# Reading an Antibody Interface on a CoA-Binding Domain-Containing Protein

## A strand glutamate and its neighbors

One residue stands out on this binding site: a glutamate, the only site residue that lies in a strand. Its negative charge invites a positively charged partner, while the loops and helices around it offer a mixture of acids, asparagines and small residues. The target is a CoA-binding domain-containing protein from Bacteroidota, and the sequence shown may be just one domain of it.

Target sequence: MSKKTLVLGASLKAERYSNIVIHRLRKYNVETVAIGLRPGTIDDVAIDTDLVPYEDVDTVTLYLNPQRQEPYYEYILSLNPNRVIFNPGTENPTFYKKLQNDGVEVEVACTLVMLGTKQY

The binder is an antibody Fv, with a heavy-chain and a light-chain variable domain.

Starting design: VH: EVQLVESGGGLVQPGGSLRLSCAASGFTFSNYVIHWVRQAPGKGLEWVAYIKVRSGRSSYADSVKGRFTISADTSKNTAYLQMNSLRAEDTAVYYCARLDRPVYRIGGVLSPKYLAYWGQGTLVTVSS VL: DIQMTQSPSSLSASVGDRVTITCRASQSIDNYLAWYQQKPGKAPKLLIYSASTLQSGVPSRFSGSRSGTDFTLTISSLQPEDFATYYCQQYENLRVTFGQGTKVEIK

Computed backbone of the complex, before any changes:
């Protein structure tokens, strides 16, 4: 099963984890889409600034604090991913319940660690 | 026209197995959640299991967990309920049912989870 | 799992009567409650969703209401075709659960 991944909160700044994770996903040949505040390209992945209705997203990995997640609840649920990964600093128990009610897996983990240890 | 047609019911001894089928037509099967709901003779409705067809993610009622397996074959537009280690209390009419809306649609944040479409049911009798 | 307690288990009524059936949820389910009608030998039929919204084609004599975790199905003037068993169902999550049912019989 494809692990097509949406990186939500993508940054063009090379030192940011949301930038590094896009490079790492592409290194492992994971189909990757990205949404962030500023348009640009990381590796071969364009950053969309709109809520694009991507098809067949398996995983959403969050690089947004809980407050910034709130406008995206409806959007993320509408993608109906198999899982949502909450990276350090993004933990949001309110959103866990909404996801779990729809049968979406919640993983509280660092995406880079999961990729580096073959747990992705 | 949306249709769900159950089959595979019958008489089986305790400890036996049966596989039920739910043949679907008139909608994009892979975009939906399919439920099994059963009703013992003269009794109420009891939820059994659901499957998200595309991903295969599923969940089971405690009364059947470990004995029943729900699955789906998108190439045949059919959901299945494999029932093992059957008991007398599993005697029921088994319905498959579908949500009103697909789960893969933009703008459906809290996809309504009520069961809008039902098959006519298939009877399973577990008796010596 | 969320438990639904439905009452009464049965009732007898005459054509033209006002009929009231109640369900109580074991925890908050917002307005995520549906009502179904089932006639003997038939699959359940959806009457009401979102606690109070009538499904297309359902007569206006049916209505639903919510007060906290208490939900009510009302038939304002019972008709001969309304003699059936009625079920409430919570759908707060995909692990849906049903009340035990209310059989409405002719007096």
């Amino acid at each position: 099963m494809s692990k097509k991944t949406l990186v939500l909160g993508a940054s063009l700044k090379a030192e940011r984890y949301s930038n590094i994770v896009i490079h790492r996903l592409r290194k492992y040949n994971v189909e990757t889409v990205a949404i962030g505040l500023r348009p640009g390209t990381i590796d071969d992945v364009a950053i969309d600034t709109d809520l694009v209705p991507y098809e067949d997203v398996d995983t959403v990995t969050l690089y947004l604090n809980p407050q910034r997640q709130e406008p995206y609840y409806e959007y993320i649920l509408s993608l109906n991913p198999n899982r949502v990964i909450f990276n350090p600093g993004t933990e949001n128990p309110t959103f866990y319940k909404k996801l779990q009610n729809d049968g979406v897996e919640v993983e509280v983990a660092c995406t880079l660690v999961m990729l580096g240890t073959k747990q992705y | 026209e949306v249709q769900l047609v159950e089959s595979g019911g019958g008489l089986v001894q305790p400890g036996g197995s049966l596989r039920l089928s739910c043949a679907a037509s008139g909608f994009t099967f892979s975009n939906y959640v399919i439920h099994w709901v059963r009703q013992a003779p003269g009794k109420g409705l009891e939820w059994v299991a659901y499957i998200k067809v595309r991903s295969g993610r599923s969940s089971y009622a405690d009364s059947v967990k470990g004995r029943f397996t729900i699955s789906a074959d998108t190439s045949k537009n059919t959901a299945y309920l494999q029932m093992n280690s059957l008991r007398a209390e599993d005697t029921a009419v088994y319905y498959c049912a579908r949500l009103d809306r697909p789960v893969y649609r933009i703008g459906g944040v809290l996809s309504p989870k009520y069961l809008a479409y039902w098959g006519q049911g298939t009877l399973v009798t577990v008796s010596s | 799992d969320i438990q639904m307690t439905q009452s009464p288990s049965s009732l007898s009524a005459s054509v033209g009567d006002r009929v009231t059936i109640t369900c109580r949820a074991s925890q908050s389910i917002d307005n995520y409650l549906a009502w179904y009608q089932q006639k003997p030998g038939k699959a359940p039929k959806l009457l009401i969703y979102s606690a109070s919204t009538l499904q297309s084609g359902v007569p206006s004599r049916f209505s639903g209401s919510r007060s906290g975790t208490d939900f009510t199905l009302t038939i304002s003037s019972l008709q001969p075709e309304d003699f059936a068993t009625y079920y409430c169902q919570q759908y707060e999550n995909l692990r849906v659960t049903f009340g035990q049912g209310t059989k409405v019989e002719i007096k």

Numbers run sequentially along each chain as shown, not by an antibody numbering scheme. The distinctive glutamate is the target's Glu105, and in the starting design heavy-chain Arg57 forms a salt bridge with it. Each design below changes one or two residues of the parent, the best design so far. Structures and binding effects alike are computed, not measured, and may be mistaken.

## Light-chain CDR-L3 beside Asn101 and Asp102

What happens when light-chain Leu94, in CDR-L3, becomes asparagine, p.Leu94Asn? The mutation is predicted to weaken binding severely, so the parent stays. Leu94 shares a backbone-to-backbone hydrogen bond with the target's Asn101 and rests against Asp102. With Asn94, the model finds no dependable placement for the antibody. Asparagine is more polar than leucine and probably gives up useful hydrophobic contact.

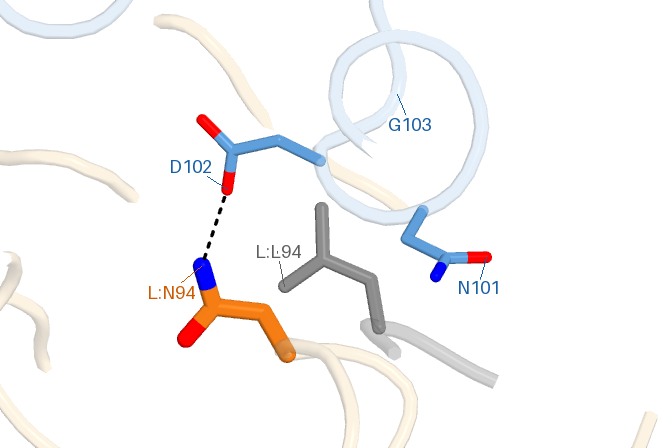
Close-up of light-chain p.Leu94Asn, with the old side chain in gray, the new one in orange and target residues Asn101, Asp102 and Gly103 in blue. In every panel, a dashed line is a polar contact in that particular model; some don't hold up in repeat predictions, and the text doesn't count them.

## Heavy-chain CDR-H3 near the Glu74 helix

Can heavy-chain Gly107, in CDR-H3, take a large side chain through p.Gly107Leu? This design ranks lower, and the parent is kept. Gly107 only grazes the target's Glu74, so little direct contact is at stake, yet the leucine version has no reliable modelled placement. Bulk is the likely problem: glycine has no side chain, and leucine may need room that the loop lacks.

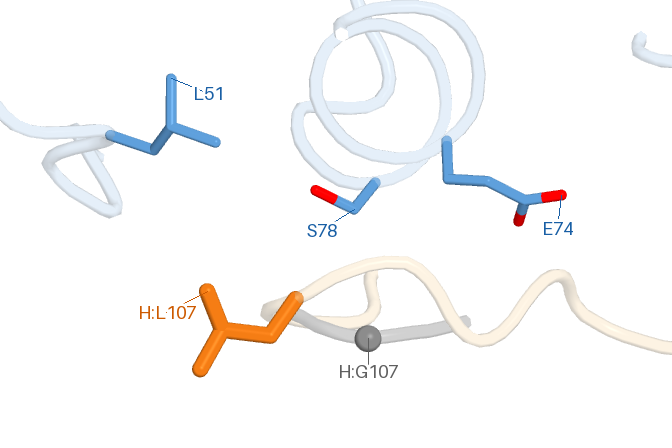
Close-up of heavy-chain p.Gly107Leu with target residues Leu51, Glu74 and Ser78.

## Heavy-chain CDR-H2 from Asn82 to Glu105

Does heavy-chain position 57, in CDR-H2, need its arginine, or will p.Arg57Thr do? Predicted affinity decreases, and the parent remains in place. Arg57 lies against the target's Asn82, hydrogen-bonds to the backbone of Gly103 and forms the salt bridge with Glu105. No trustworthy pose emerges with Thr57. Threonine is shorter and uncharged, so it cannot replace that salt bridge, which may explain the loss.

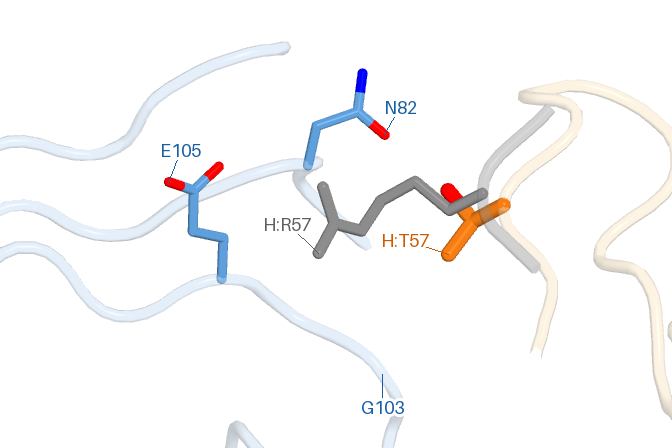
Close-up of heavy-chain p.Arg57Thr with target residues Asn82, Gly103 and Glu105.

What if heavy-chain Tyr50, also in CDR-H2, loses only its hydroxyl, as in p.Tyr50Phe? The mutation is predicted to strengthen binding by a large margin, and this design becomes the new parent. Tyr50 has only slight contact with the target's Gly103, whereas Phe50 sits firmly against it. The less polar ring may suit this close contact better.

The whole pose shifts too. Heavy-chain Val103 and Gly108 gain backbone hydrogen bonds to the target's Asn80 and Ser78, and Leu110 now touches Glu74. In exchange, Arg57 loses its bond to the Gly103 backbone, and contacts from Tyr104 to Asn80 and from Lys113 to Asp102 disappear.

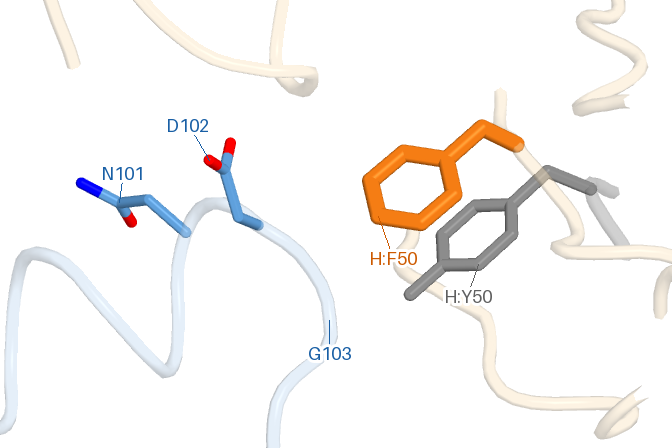
Close-up of heavy-chain p.Tyr50Phe with target residues Asn101, Asp102 and Gly103.

## Heavy-chain CDR-H3 between the Pro53 loop and the helix

Does the shape of a hydrophobic side chain matter at heavy-chain position 106, in CDR-H3, when p.Ile106Leu is made? The change is predicted to be harmless, with binding about the same, and the parent is not replaced. Ile106 makes only marginal contact with the target's Ser78; Leu106 leans on Pro53 and Glu55 instead. The two side chains are similar in size and polarity, which fits the flat result.

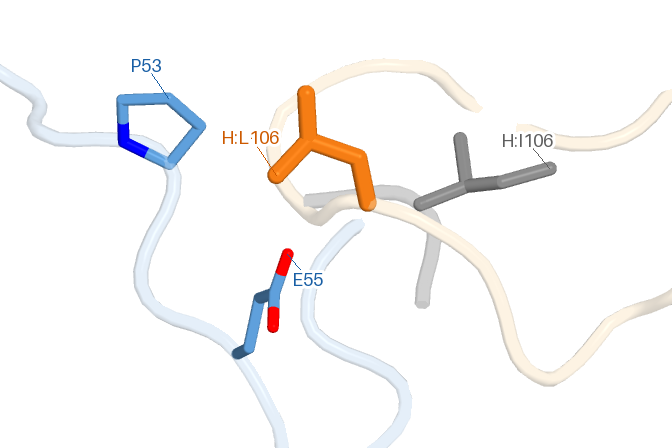
Close-up of heavy-chain p.Ile106Leu with target residues Pro53 and Glu55.

Could a small polar residue replace heavy-chain Leu110, further along CDR-H3, through p.Leu110Ser? It is computed to be unfavorable, and the parent holds. Leu110 covers the target's Glu74, Leu77 and Ser78. Ser110 has only faint contact with Glu74 and Ser78 and none with Leu77, although heavy-chain Ile106 now reaches Glu55. The simplest inference is that serine is too small and polar to restore the lost hydrophobic contact.

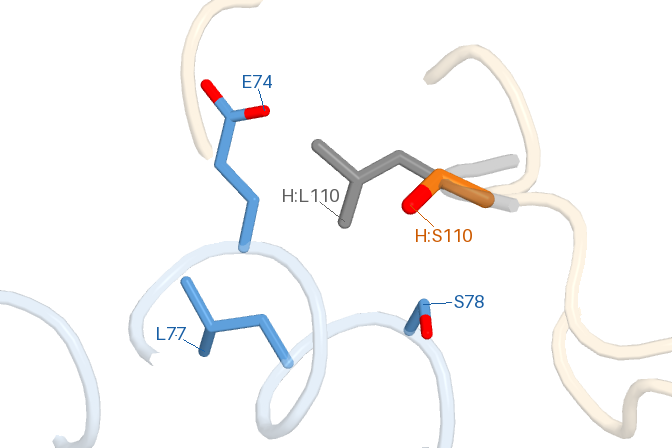
Close-up of heavy-chain p.Leu110Ser with target residues Glu74, Leu77 and Ser78.

What if a side chain is added at one CDR-H3 position and removed at another, with heavy-chain p.Gly107Ala and p.Leu110Gly together? The pair ranks lower than the parent, which is retained. Ala107 gains contact with the target's Pro53 and Glu55, while Gly110 keeps just a light touch on Ser78. Losing the leucine side chain probably costs more than the added methyl group returns, but the pair cannot show what each mutation does alone.

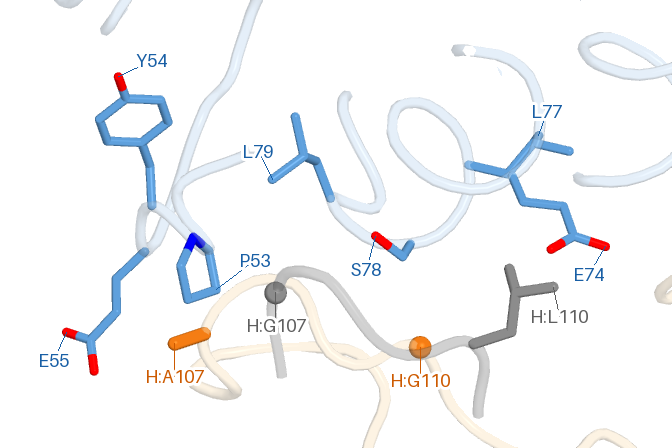
Close-up of heavy-chain p.Gly107Ala and p.Leu110Gly with target residues Pro53, Tyr54, Glu55, Glu74, Leu77, Ser78 and Leu79.

## Heavy-chain CDR-H2 and CDR-H3 together

Can isoleucine serve at both hydrophobic contacts, through heavy-chain p.Phe50Ile and p.Leu110Ile? Together they are predicted to be strongly harmful, and neither is carried forward. In the parent, Phe50 lies on the target's Gly103 and Leu110 covers Glu74, Leu77 and Ser78. The double mutant has no dependable pose. Isoleucine is hydrophobic but lacks phenylalanine's aromatic ring, a possible factor; the share of blame between the two positions is unknown.

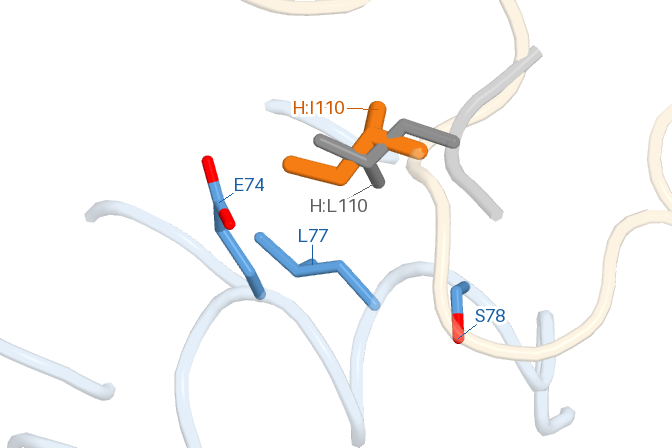
Close-up of heavy-chain p.Leu110Ile with target residues Glu74, Leu77 and Ser78.

What does reversing the charge at heavy-chain position 57 do, with p.Arg57Glu? Predicted affinity decreases sharply, leaving the parent unchanged. Arg57 rests against the target's Glu105 and forms a salt bridge with it. The glutamate version settles into no reliable placement. An acid facing an acid should repel rather than attract, a reasonable explanation here.

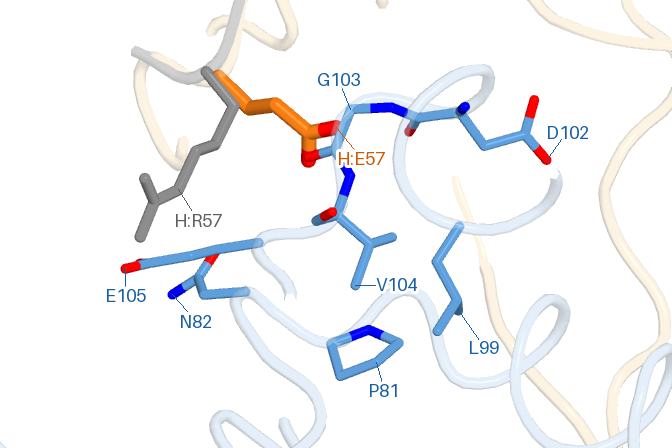
Close-up of heavy-chain p.Arg57Glu, the variant laid onto the earlier design's pose, with target residues Pro81, Asn82, Leu99, Asp102, Gly103, Val104 and Glu105.

## Light-chain CDR-L3 and CDR-L1 near Lys98 and Glu74

Would a long, positive side chain help at light-chain position 93, in CDR-L3, through p.Asn93Arg? This design is predicted to weaken binding, and the parent stays. Asn93 sits against the target's Asn101. Arg93 keeps that contact, touches Asp102 and forms a salt bridge with Glu74, and light-chain Leu94 and Arg95 gain backbone bonds to Asn101. However, Arg93 also comes close to Lys98, and repulsion between these positive charges may offset the gains.

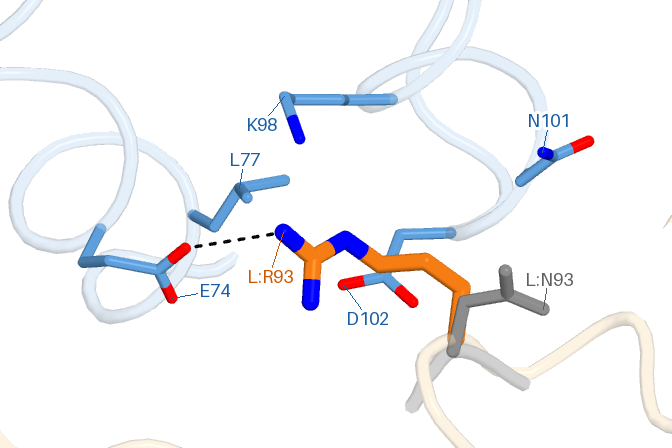
Close-up of light-chain p.Asn93Arg with target residues Glu74, Leu77, Lys98, Asn101 and Asp102.

Can an aromatic ring at light-chain position 93 work alongside a smaller residue in CDR-L1, with p.Tyr32Val and p.Asn93Phe? The combination is computed to be unfavorable, so the parent carries on. Phe93 reaches both Lys98 and Asn101 on the target, but Val32 gives up Tyr32's slight contact with Glu74. Heavy-chain Ile106 and light-chain Arg95 also gain contacts. The contact changes do not explain the lower rank, and the two effects cannot be separated.

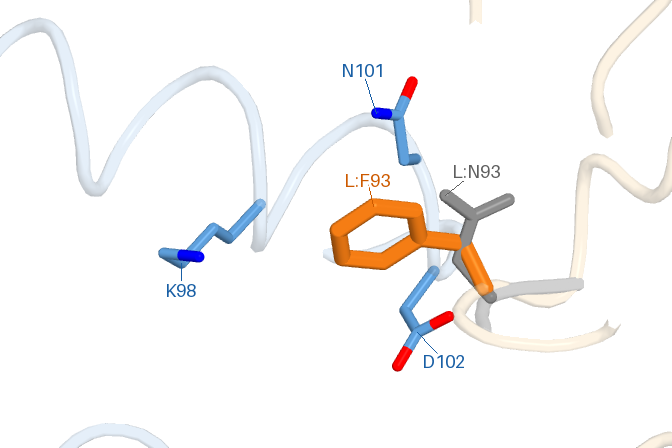
Close-up of light-chain p.Asn93Phe with target residues Lys98, Asn101 and Asp102.

## Heavy-chain loops around Asn80 and Ser78

What follows from one added methyl group and one trimmed side chain, heavy-chain p.Ser55Thr in CDR-H2 and p.Val103Ala in CDR-H3? Together they rank lower, and the parent is kept. Thr55, like Ser55, scarcely meets the target's Asn82, and Ala103 preserves the backbone hydrogen bond to Asn80. Arg57 and Tyr104 even gain contacts, with Asn82 and Asn80 respectively. Nothing in these contacts accounts for the predicted loss, and neither mutation can be singled out.

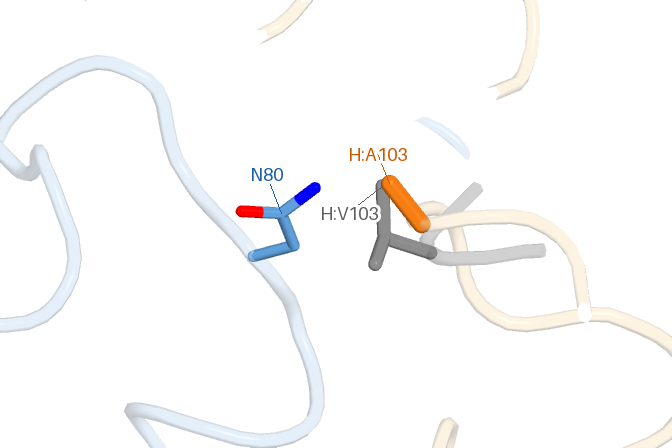
Close-up of heavy-chain p.Val103Ala with target residue Asn80.

Is a more polar side chain acceptable at heavy-chain position 106, with p.Ile106Thr? It is predicted to be helpful, and the threonine design becomes the new parent. Both Ile106 and Thr106 have only minor contact with the target's Ser78. Elsewhere, heavy-chain Lys52 and Tyr104 come to rest against Asn80, while Gly108 loses its backbone bond to Ser78. With so little contact at position 106, a hydrophobic side chain may have little to gain there.

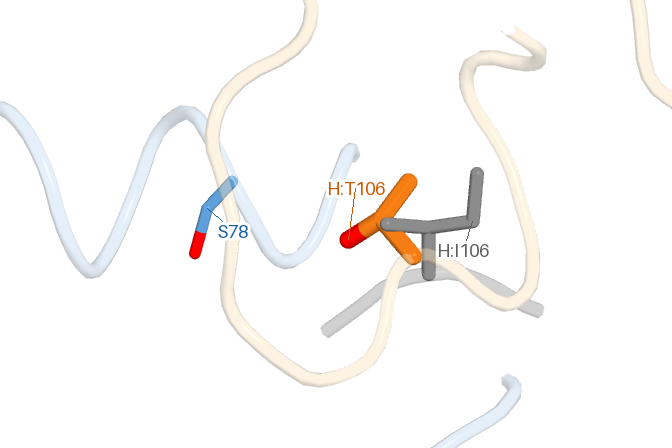
Close-up of heavy-chain p.Ile106Thr with target residue Ser78.

What if a charged residue and a proline in CDR-H3 are both replaced, through heavy-chain p.Arg105Ser and p.Pro112Ala? The pair is predicted to strengthen binding, and both mutations pass into the new parent. This is surprising at first, because Arg105 forms salt bridges with the target's Glu55 and Asp56. Ser105 offers a backbone hydrogen bond to Asp56 instead. Position 112 has no steady target contact before or after.

Nearby, heavy-chain Val109 now meets Ser78, and Leu110 bonds backbone to backbone with Ser78 and touches Asn80, though it leaves Glu74 and Leu77. Tyr104 also leaves Asn80. These exchanges may favor the new design overall, but the credit cannot be divided between the two mutations.

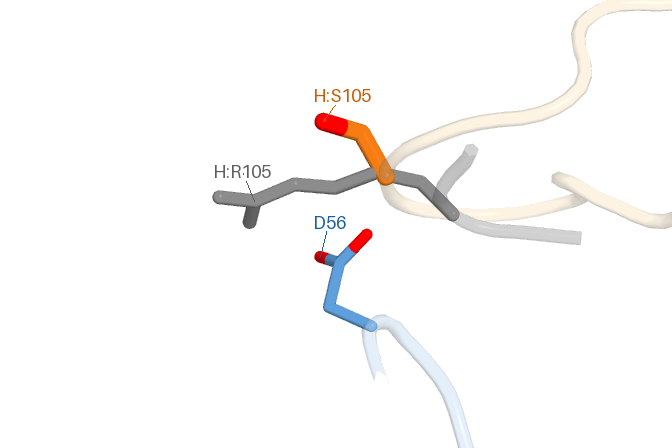
Close-up of heavy-chain p.Arg105Ser, the old binder laid onto the new pose, with target residue Asp56.

Does an acid at heavy-chain position 105 disturb this arrangement, with p.Ser105Glu? Binding is predicted to be essentially unchanged, and the parent keeps its serine. Glu105 of the heavy chain retains the backbone hydrogen bond to the target's Asp56, although its negative charge lies near that acid. The preserved backbone bond may help offset the unfavorable charge.

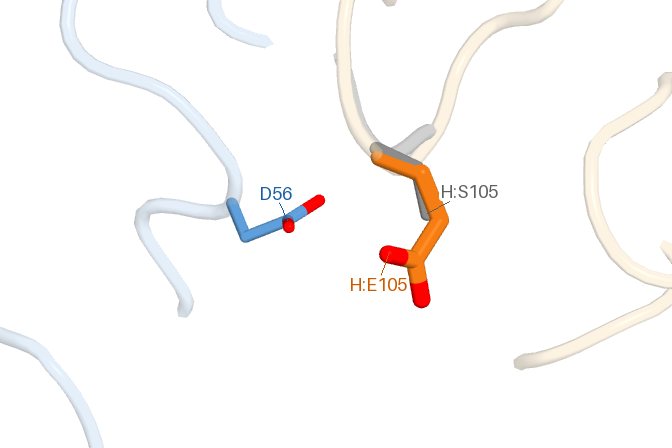
Close-up of heavy-chain p.Ser105Glu with target residue Asp56.

## Light-chain CDR-L3 against Asn101

Can a tyrosine stand in for light-chain Arg95, in CDR-L3, through p.Arg95Tyr? The swap is predicted to be harmful, and the parent is not displaced. Arg95 lies against the target's Asn101, but Tyr95 hardly meets it. That weaker contact is the likeliest reason visible in the model.

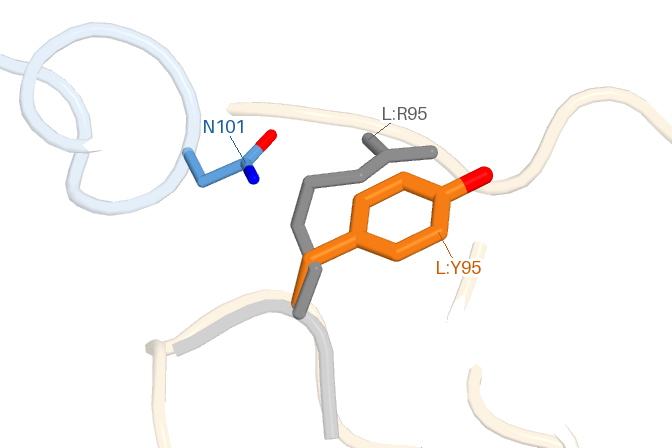
Close-up of light-chain p.Arg95Tyr with target residue Asn101.

## The whole complex

The best design carries heavy-chain p.Tyr50Phe, p.Arg105Ser, p.Ile106Thr and p.Pro112Ala, and its predicted binding is far stronger than that of the start.

Final design: VH: EVQLVESGGGLVQPGGSLRLSCAASGFTFSNYVIHWVRQAPGKGLEWVAFIKVRSGRSSYADSVKGRFTISADTSKNTAYLQMNSLRAEDTAVYYCARLDRPVYSTGGVLSAKYLAYWGQGTLVTVSS VL: DIQMTQSPSSLSASVGDRVTITCRASQSIDNYLAWYQQKPGKAPKLLIYSASTLQSGVPSRFSGSRSGTDFTLTISSLQPEDFATYYCQQYENLRVTFGQGTKVEIK

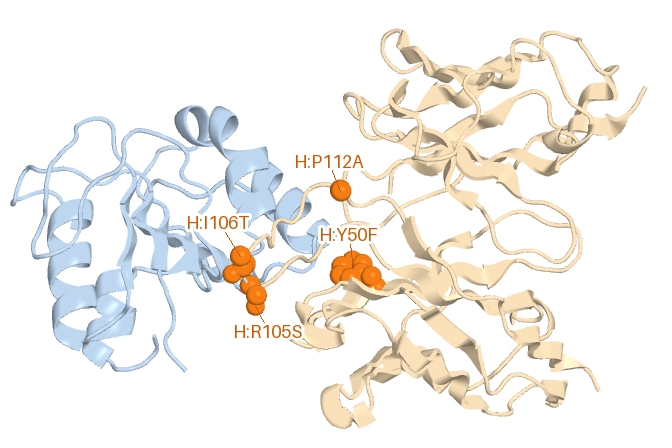
The whole final complex, with the target in pale blue, the binder in pale orange and the side chains that differ from the start as orange spheres.

## What this target wants from a binder

The predictions favor a positive charge at heavy-chain position 57, facing the target's Glu105: both threonine and glutamate rank lower than arginine. At heavy-chain position 50, they favor phenylalanine against Gly103 and Asp102. Isoleucine there looks risky, though it was tried only alongside a change at 110.

Heavy-chain position 110 favors leucine. Serine alone is predicted to weaken binding, and glycine and isoleucine do so in company with other mutations. Glycine is the safer choice at 107, where leucine ranks lower; alanine remains unresolved. Position 106 favors threonine over isoleucine, with leucine about equal to isoleucine. At 105, serine and glutamate are predicted to perform alike, so a salt bridge from arginine seems unnecessary, although its removal was tested only together with p.Pro112Ala.

On the light chain, the predictions favor leucine at 94 for Asp102, and arginine at 95 and asparagine at 93 for Asn101. Avoid placing a positive charge at 93 near Lys98; phenylalanine there has been tested only with a second mutation.

Heavy-chain Lys52, Arg54 and Lys113 also meet the target in the final model, at Asn80, Asp56 and Asp102. Their polar and charged contacts look worth keeping, but no mutation here tests them.